# Designing a minibinder for urease accessory protein UreE

The target is urease accessory protein UreE from Rhodocyclales.

Target sequence: MLILNRRSDRPASDSVSLDYDERKRSRLKVTLASGQDAGIFLERGEHLHGGDKLAAEDESAVVEIHAAPEALIEAVATSPLLFARAAYHLGNRHVAVQIVAEPGGGRLRFQADHVLAEMVRGLGCAVSETTAPFEPESGAYSGQHHHAGGPNAPHDPGHGPHRAVPKIHQFRSH

Starting binder: NLEDYFTEENRKILKAFFKYLDSFFAGSPDEEKNYREFEKLLKKNGGSKEFESYMFKLYQRKFSQ

Predicted structure:
Amino acid sequence: MLILNRRSDRPASDSVSLDYDERKRSRLKVTLASGQDAGIFLERGEHLHGGDKLAAEDESAVVEIHAAPEALIEAVATSPLLFARAAYHLGNRHVAVQIVAEPGGGRLRFQADHVLAEMVRGLGCAVSETTAPFEPESGAYSGQHHHAGGPNAPHDPGHGPHRAVPKIHQFRSH
Amino acid sequence: NLEDYFTEENRKILKAFFKYLDSFFAGSPDEEKNYREFEKLLKKNGGSKEFESYMFKLYQRKFSQ
Repeated sequence: MLILNRRSDRPASDSVSLDYDERKRSRLKVTLASGQDAGIFLERGEHLHGGDKLAAEDESAVVEIHAAPEALIEAVATSPLLFARAAYHLGNRHVAVQIVAEPGGGRLRFQADHVLAEMVRGLGCAVSETTAPFEPESGAYSGQHHHAGGPNAPHDPGHGPHRAVPKIHQFRSH
Repeated sequence: NLEDYFTEENRKILKAFFKYLDSFFAGSPDEEKNYREFEKLLKKNGGSKEFESYMFKLYQRKFSQ
């Protein structure tokens, strides 16, 4: 049984595909692509993203995390105001949202929920179903703990998207 | 090796940890109960990241034999 309990930058020798809800768990039993069973044990509040790598406790393996495709709703907004309104209303409901900016508006992806789909359709978004990896926006303060002595993120020990607001200044980083 | 932490309290913590991990990997309905028992013993005696890492090493070595 392989124990994956530390992060690594070394090349991966194995992999595992996990959906968003699985990547949020601090303790998870998995079957690797090789067929080997493993346990993931992370500190509370740590999340896994596609491309993250974990090392075995005995350094026998490095495992890459893949973001598994999952059922999503995609809301397409054809104006900047509609895009902002849709993101605002999803954020007010503490919905994890993946945000894709496009000229003239953008796309919002979230885990399939017919009530939320009808809400964004009622705002004026075109709504469709898709199957894709899900990497929603992180909390606004999740990457800034390195020089803060106390919590400056929401009270949740996980970096849950219900308190996340898109960082507007980061939309042009590449 | 298990004897590297020779206090009676550390031996109890290690036994509870192994019981928890055995149930975790087996998918046992007792997993959560065993976790709570382990966590209670760890809090009572003060845990550390070094001790936790050591317990994981001992558990994984058990299966490498």

All structures and binding outcomes here are computed predictions, not laboratory measurements.

## Around the target's N-terminus

Variant 1 makes the mutations p.Phe25Met, p.Glu32His and p.Ser53Leu, and predicted affinity falls sharply against the reference. The reference is the best design so far, at present the starting binder, and only an improvement replaces it. In binder helix 2, Phe25 rests against target Met1, Ile3, Lys29, Gly39 and Phe41. Glu32 in helix 3 grazes target Arg27, and Ser53 in helix 4 hydrogen-bonds to target Glu57. The variant cannot be placed reliably on the target. Losing the well-surrounded ring is a plausible cause, but the three mutations cannot be separated.

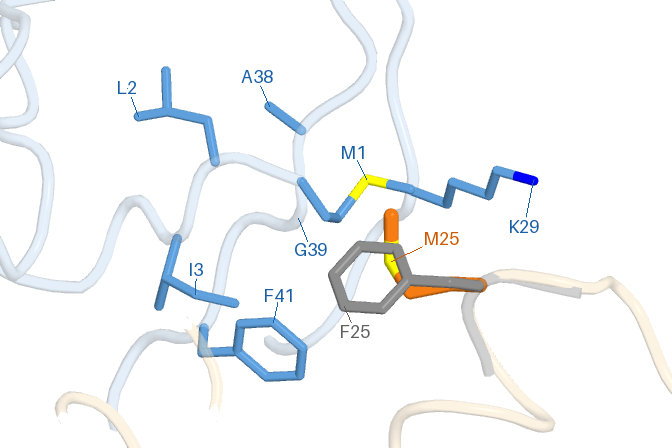
The p.Phe25Met site near target Met1, Ile3, Lys29 and Phe41, with the old side chain gray, the new one orange and target residues blue. In every panel, a dashed line is a polar contact in that particular model; some don't hold up in repeat predictions, and the text doesn't count them.

Variant 2 carries p.Gln60Ile alone, and computed binding goes down. Binder Gln60, in helix 4, lies against target Ile3 and hydrogen-bonds to its backbone and to target Asp58. An isoleucine side chain can make neither bond, which may explain why the binding mode becomes uncertain.

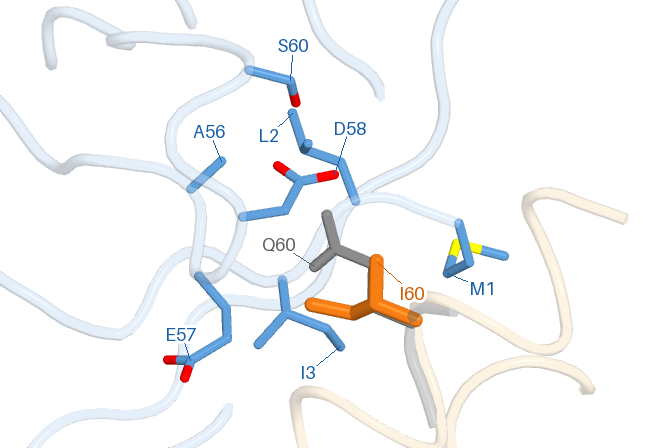
The p.Gln60Ile site with target Ile3 and Asp58.

Variant 3 combines p.Lys49Tyr, p.Lys57Asn and p.Gln60Gly, and is expected to reduce affinity. Binder helix 4 gives up the Lys49 salt bridge to target Glu43, the long Lys57 side chain lying along target Glu57, and the Gln60 hydrogen bonds. Glycine may also loosen the helix. No dependable complex emerges.

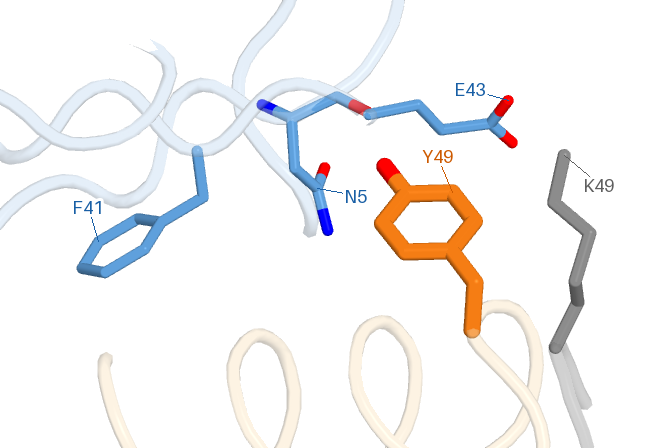
The p.Lys49Tyr site beside target Asn5, Phe41 and Glu43.

With p.Ser64Asp, variant 4 leaves predicted affinity about level, so the mutation is dropped. Neither residue at this end of binder helix 4 keeps contact with the target. The binder shifts and its Tyr59 meets target Ile3, without evident benefit.

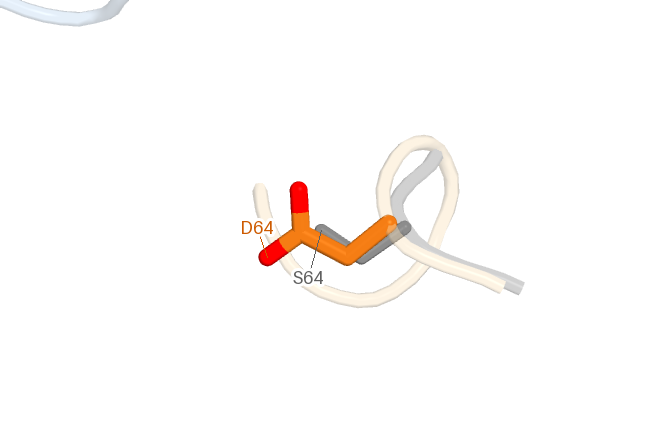
The p.Ser64Asp site, with no target residue near enough to draw.

## Target Arg27 and the Ile3–Phe41 surface

Variant 5 introduces p.Tyr35Arg, p.Ser53Glu and p.Lys57Gln, which together are expected to hurt binding. In binder helix 3, Tyr35 leans on target Arg27, whereas Arg35 sets a second positive charge beside it. Likewise, binder Glu53 replaces a hydrogen bond to target Glu57 with a negative charge next to that acid. The binder moves, and although its Gln57 hydrogen-bonds to target Glu57, repulsion probably outweighs the gain.

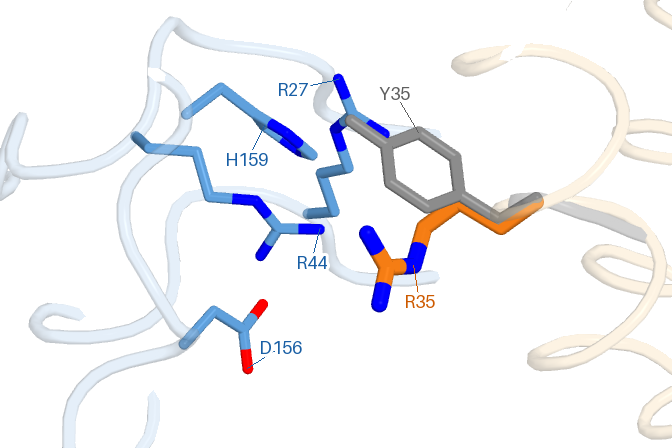
The p.Tyr35Arg site near target Arg27 and Arg44.

In variant 6, with p.Tyr35Arg and p.Phe56Leu, computed binding goes far down. Binder Phe56, in helix 4, covers target Ile3 and Phe41, two hydrophobic strand residues. Leucine is also hydrophobic but lacks the broad ring, and binder Arg35 may again repel target Arg27. With no trustworthy placement, both explanations remain inferences.

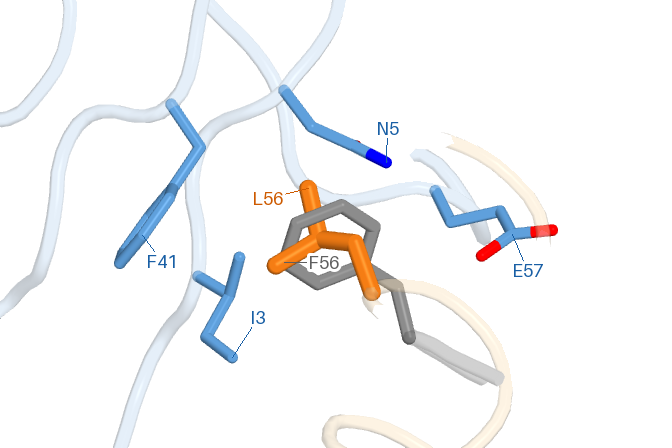
The p.Phe56Leu site with target Ile3, Asn5, Phe41 and Glu57.

Variant 7 makes only p.Phe56Glu, and predicted affinity falls steeply. A carboxylate replaces the ring that lay on target Ile3 and Phe41, and the binder has no clear docking position. This surface appears to need nonpolar cover, since burying a charge without a partner is costly.

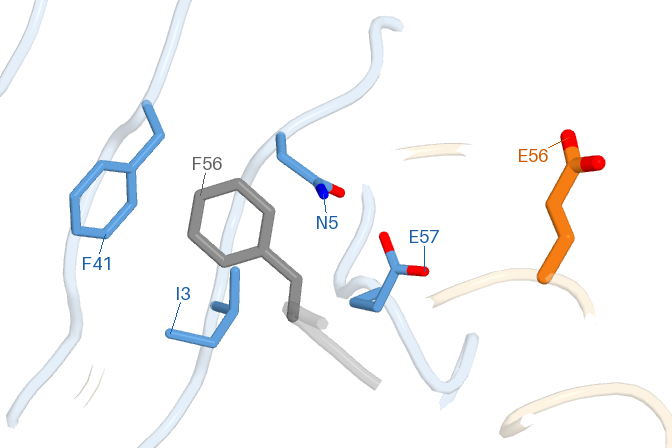
The p.Phe56Glu site facing target Ile3 and Phe41.

Variant 8 brings together p.Tyr20Asp, p.Phe25Ile and p.Tyr35Phe, and is expected to reduce affinity greatly. Binder helix 2 loses two rings: Tyr20, which hydrogen-bonds to target Arg27, and the extensively packed Phe25. Binder position 35, also beside Arg27, loses only a hydroxyl. The helix 2 changes look more disruptive, but the modelled complex is too uncertain to confirm that.

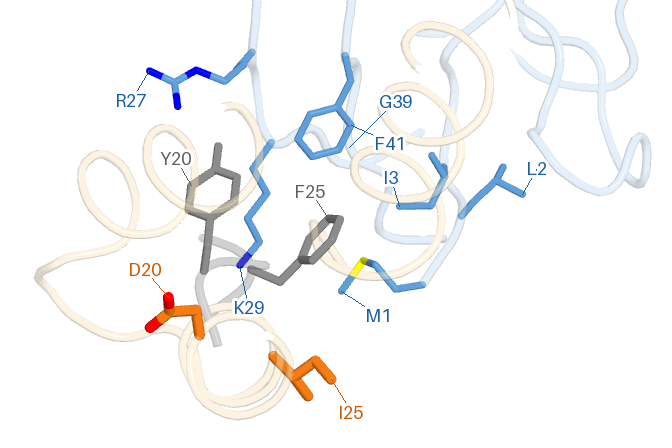
The p.Phe25Ile and p.Tyr20Asp sites with target Met1, Ile3, Arg27 and Phe41.

Variant 9 pairs p.Tyr20Phe with p.Phe63Ile, and predicted affinity rises. Binder Phe20 exchanges the hydrogen bond to target Arg27 for packing against both Arg27 and Phe41. Near the end of helix 4, Ile63 touches target Met1, as the phenylalanine did. Elsewhere, binder Glu31 gains a salt bridge to Arg27, while binder Phe25 stops packing against target Lys29. Fuller cover of Phe41 may contribute, though neither mutation is tested alone. Both enter the new reference.

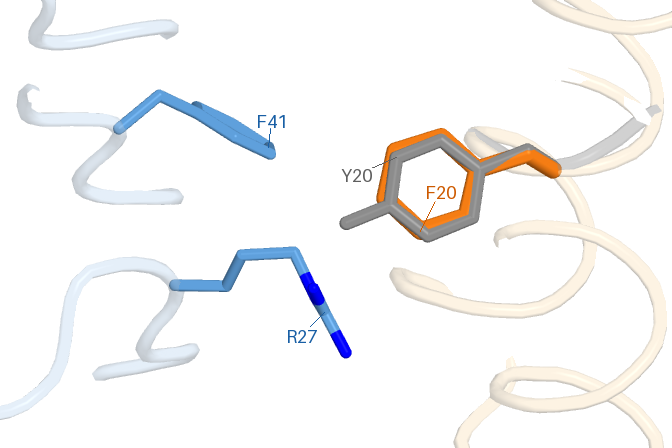
The p.Tyr20Phe site beside target Arg27 and Phe41.

Variant 10 adds p.Leu21Met, and computed binding goes up. In binder helix 2, Leu21 touches only target Phe41, while Met21 also reaches target Ile3. The longer, flexible side chain probably fits this hydrophobic surface better. The gain comes despite a lost hydrogen bond between binder Ser53 and target Glu57, and this variant becomes the reference.

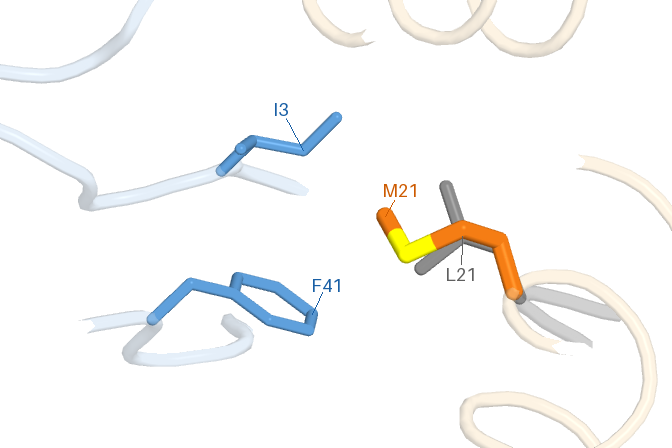
The p.Leu21Met site with target Ile3 and Phe41.

## Binder helix 4 beside target Asn5 and Glu57

The single mutation in variant 11, p.Phe56Tyr, is expected to hurt binding. Binder Tyr56 still covers target Ile3 and Phe41, but now touches target Asn5 in place of Glu57. As the binder shifts, its Ser53 and Gln60 gain hydrogen bonds to target Glu57 and the Ile3 backbone, respectively. However, binder Phe24 leaves target Gly39, binder Glu39 loses a salt bridge to target Arg44, and Gln60 no longer rests on target Asp58. Making room for the hydroxyl may cost more than it returns.

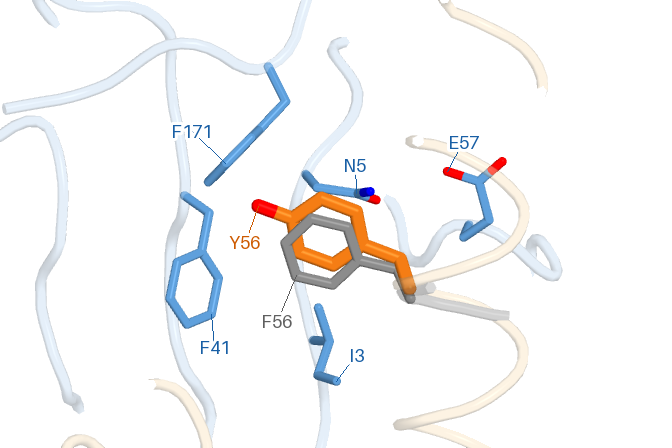
The p.Phe56Tyr site among target Ile3, Asn5, Phe41 and Glu57.

Variant 12 joins p.Glu52Lys to p.Phe56Tyr, and predicted affinity falls a long way. Binder Glu52, in helix 4, has no lasting target contact in the reference, yet this variant lacks a credible binding mode. Comparison with variant 11 suggests that the charge reversal adds harm, for reasons the contacts do not reveal.

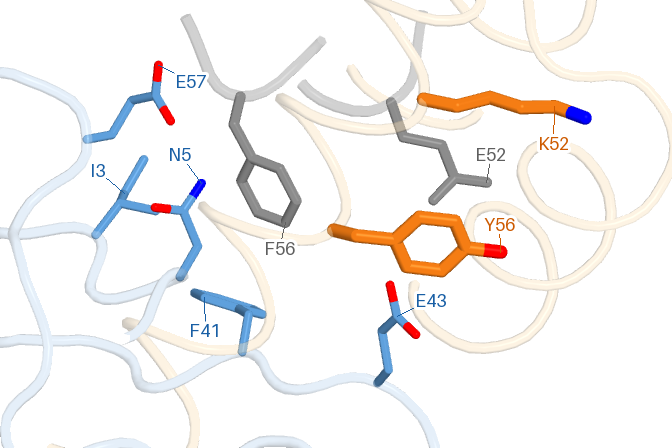
The p.Phe56Tyr and p.Glu52Lys sites near target Ile3, Phe41 and Glu43.

For variant 13, with p.Phe56Tyr and p.Lys57Ser, computed binding is essentially unchanged, and the reference stays. Binder Tyr56 keeps the phenylalanine's contacts with target Ile3, Phe41 and Glu57, while binder Ser57 only brushes the Glu57 on which lysine rested. Set against variant 11, the shorter neighbour seems to offset the tyrosine's cost, perhaps by leaving it room.

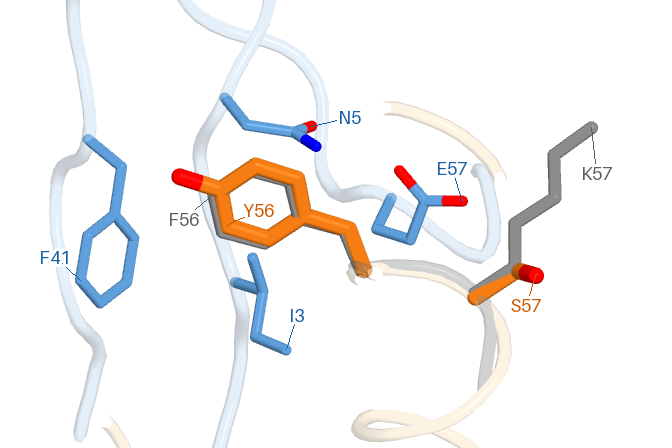
The p.Phe56Tyr and p.Lys57Ser sites with target Ile3, Phe41 and Glu57.

## Binder helices 2 and 3 against the target's strands

Variant 14 carries p.Tyr35Asp and p.Glu52Lys, and is expected to hurt binding badly. The binder loses the Tyr35 ring against target Arg27, and its position becomes uncertain. Aspartate could suit an arginine neighbour, so suspicion falls on binder Lys52, shared with variant 12, although this pair cannot settle the matter.

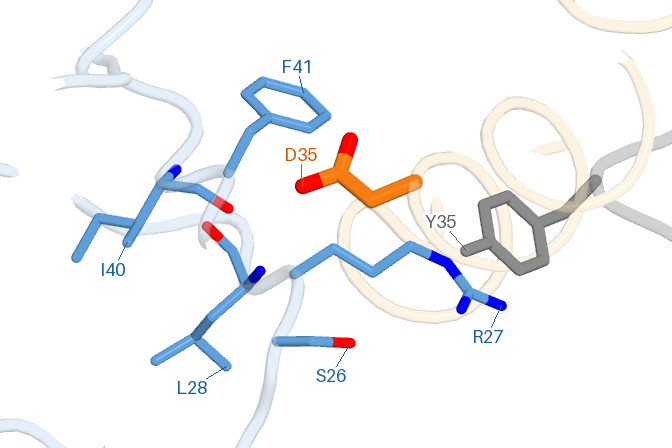
The p.Tyr35Asp site near target Arg27, Leu28 and Phe41.

With p.Met21Gln and p.Phe25Met in variant 15, computed binding goes down markedly. Glutamine puts a polar amide where binder Met21 meets target Ile3 and Phe41, and position 25 loses the ring spanning target Met1, Ile3, Gly39 and Phe41. No reliable arrangement is found, plausibly because both changes erode the same hydrophobic contact.

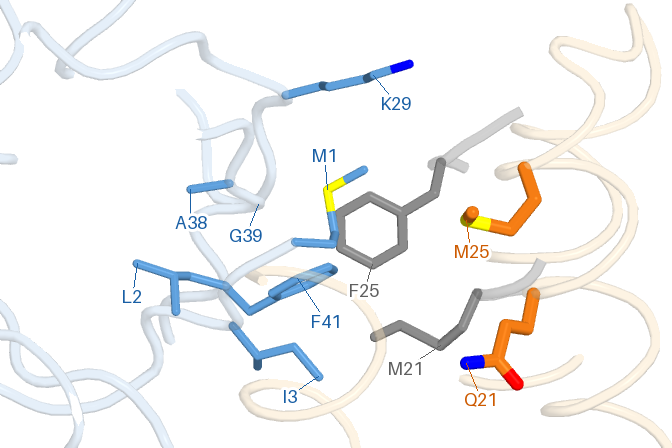
The p.Phe25Met and p.Met21Gln sites with target Met1, Ile3, Gly39 and Phe41.

Variant 16 combines p.Glu31Trp, p.Tyr35Asp and p.Phe56Tyr, and is expected to enhance affinity. Two helix 3 positions trade roles around target Arg27. Binder Trp31 replaces a salt bridge with packing, while binder Asp35 stays against Arg27 and forms salt bridges to it and to target Arg44. Arginine's flat, charged end generally suits both aromatic and acidic partners. Binder Tyr56 adds target Asn5 to the phenylalanine's contacts.

Among other adjustments, binder Glu39 takes over a salt bridge to Arg27 from binder Glu32, Ser53 regains its bond to target Glu57, and binder Glu52 comes close to the like-charged target Glu43. All three mutations pass into the reference. Two of them also appear in poorer variants, so the benefit probably depends on the combination.

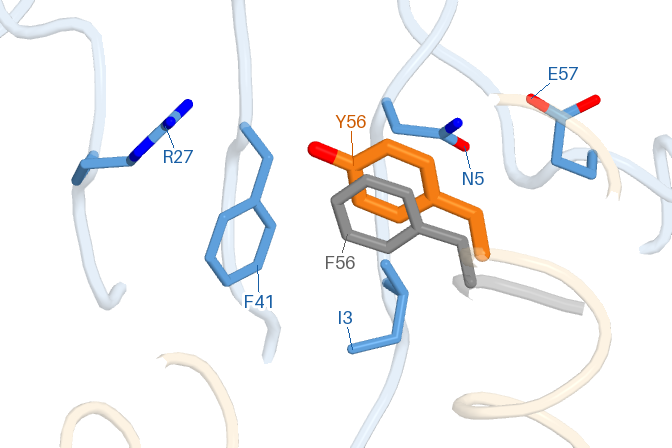
The p.Phe56Tyr site with target Ile3, Asn5, Arg27, Phe41 and Glu57.

## Target Met1 and the acidic loops

Variant 17 makes p.Gly46Lys, p.Glu52Lys and p.Ile63Leu, and predicted affinity falls heavily. Lysine at binder position 52 might seem a natural partner for target Glu43, yet once again a design containing it cannot be placed with confidence. Binder Gly46 makes no steady contact but may let its loop turn, and leucine may fit target Met1 and Ile3 differently from Ile63. The contacts do not single out a cause.

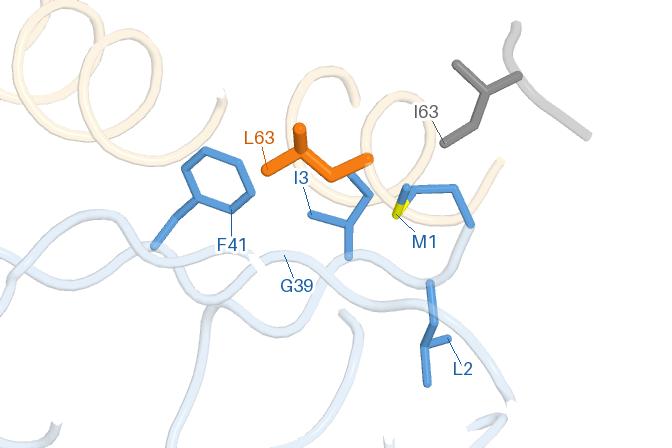
The p.Ile63Leu site near target Met1, Leu2 and Ile3.

Variant 18 introduces p.Phe25Tyr, p.Glu39Asp and p.Ser53Asp, and computed binding goes down sharply. The binder shifts: its Tyr25 keeps target Ile3 but leaves Gly39 and Phe41, hydrogen-bonding to target Glu57 and, backbone to backbone, to Met1. Binder Phe24 slides off target Arg27, Leu28 and Lys29 onto Ile3, Gly39 and Ile40. Binder Asp39 pairs with target Arg44 instead of Arg27, and binder Asp53 loses the serine's bond to Glu57, merely skimming target Arg163 and Lys167. The new contacts apparently cannot repay those displaced.

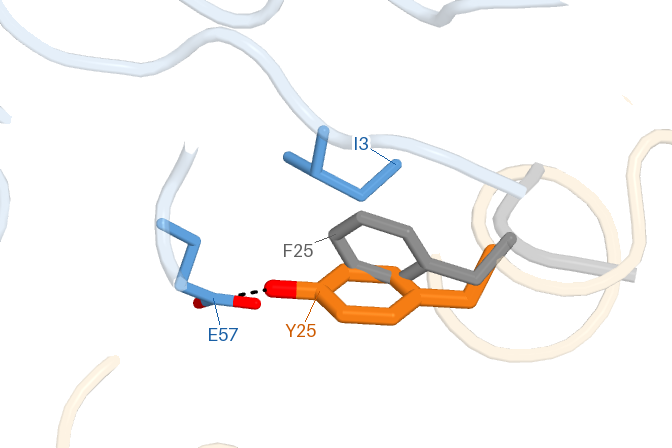
The p.Phe25Tyr site with target Ile3 and Glu57.

Variant 19, with p.Thr7Ser and p.Lys57Ser, is expected to reduce affinity substantially. Binder Thr7 lies in a loop without steady target contact, while binder Lys57 rests on target Glu57. The variant has no well-defined binding mode. Because Ser57 is tolerated in variant 13, either the changed background or the loop mutation may matter; the contacts leave this open.

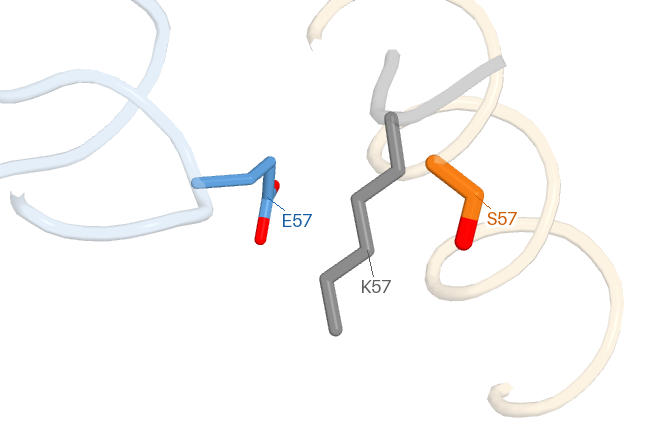
The p.Lys57Ser site beside target Glu57.

## The whole interface

The best design overall is variant 16, with predicted affinity far above that of the start and a confidently modelled interface. It carries p.Tyr20Phe, p.Leu21Met, p.Glu31Trp, p.Tyr35Asp, p.Phe56Tyr and p.Phe63Ile.

Final binder: NLEDYFTEENRKILKAFFKFMDSFFAGSPDWEKNDREFEKLLKKNGGSKEFESYMYKLYQRKISQ

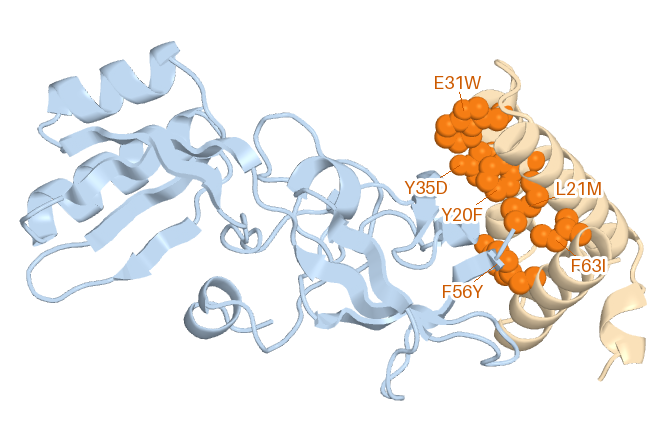
The final complex, with the target pale blue, the binder pale orange and side chains that differ from the start as orange spheres.

The predictions favor broad hydrophobic cover of target Ile3 and Phe41, supplied by phenylalanines at binder positions 20, 24 and 25, methionine at 21 and an aromatic ring at 56. Whether tyrosine suits position 56 depends on the accompanying mutations. Binder Tyr59 adds packing on Ile3, and Ile63 extends the cover to target Met1.

Around this centre, they favor matched polar partners. Target Arg27 receives an aromatic side chain from binder Trp31 and acids from Asp35 and Glu39, with Asp35 also reaching target Arg44. On helix 4, Gln60 hydrogen-bonds to the target's N-terminal backbone, Lys49 pairs with target Glu43, and Ser53 and Lys57 meet target Glu57.

The clearest things to avoid in the binder are an acid at 56, isoleucine in place of the amide at 60, and lysine at 52. On evidence from combined mutations only, the predictions also disfavor replacing Phe25, making position 21 polar, and setting like charges beside target Arg27 or Glu57.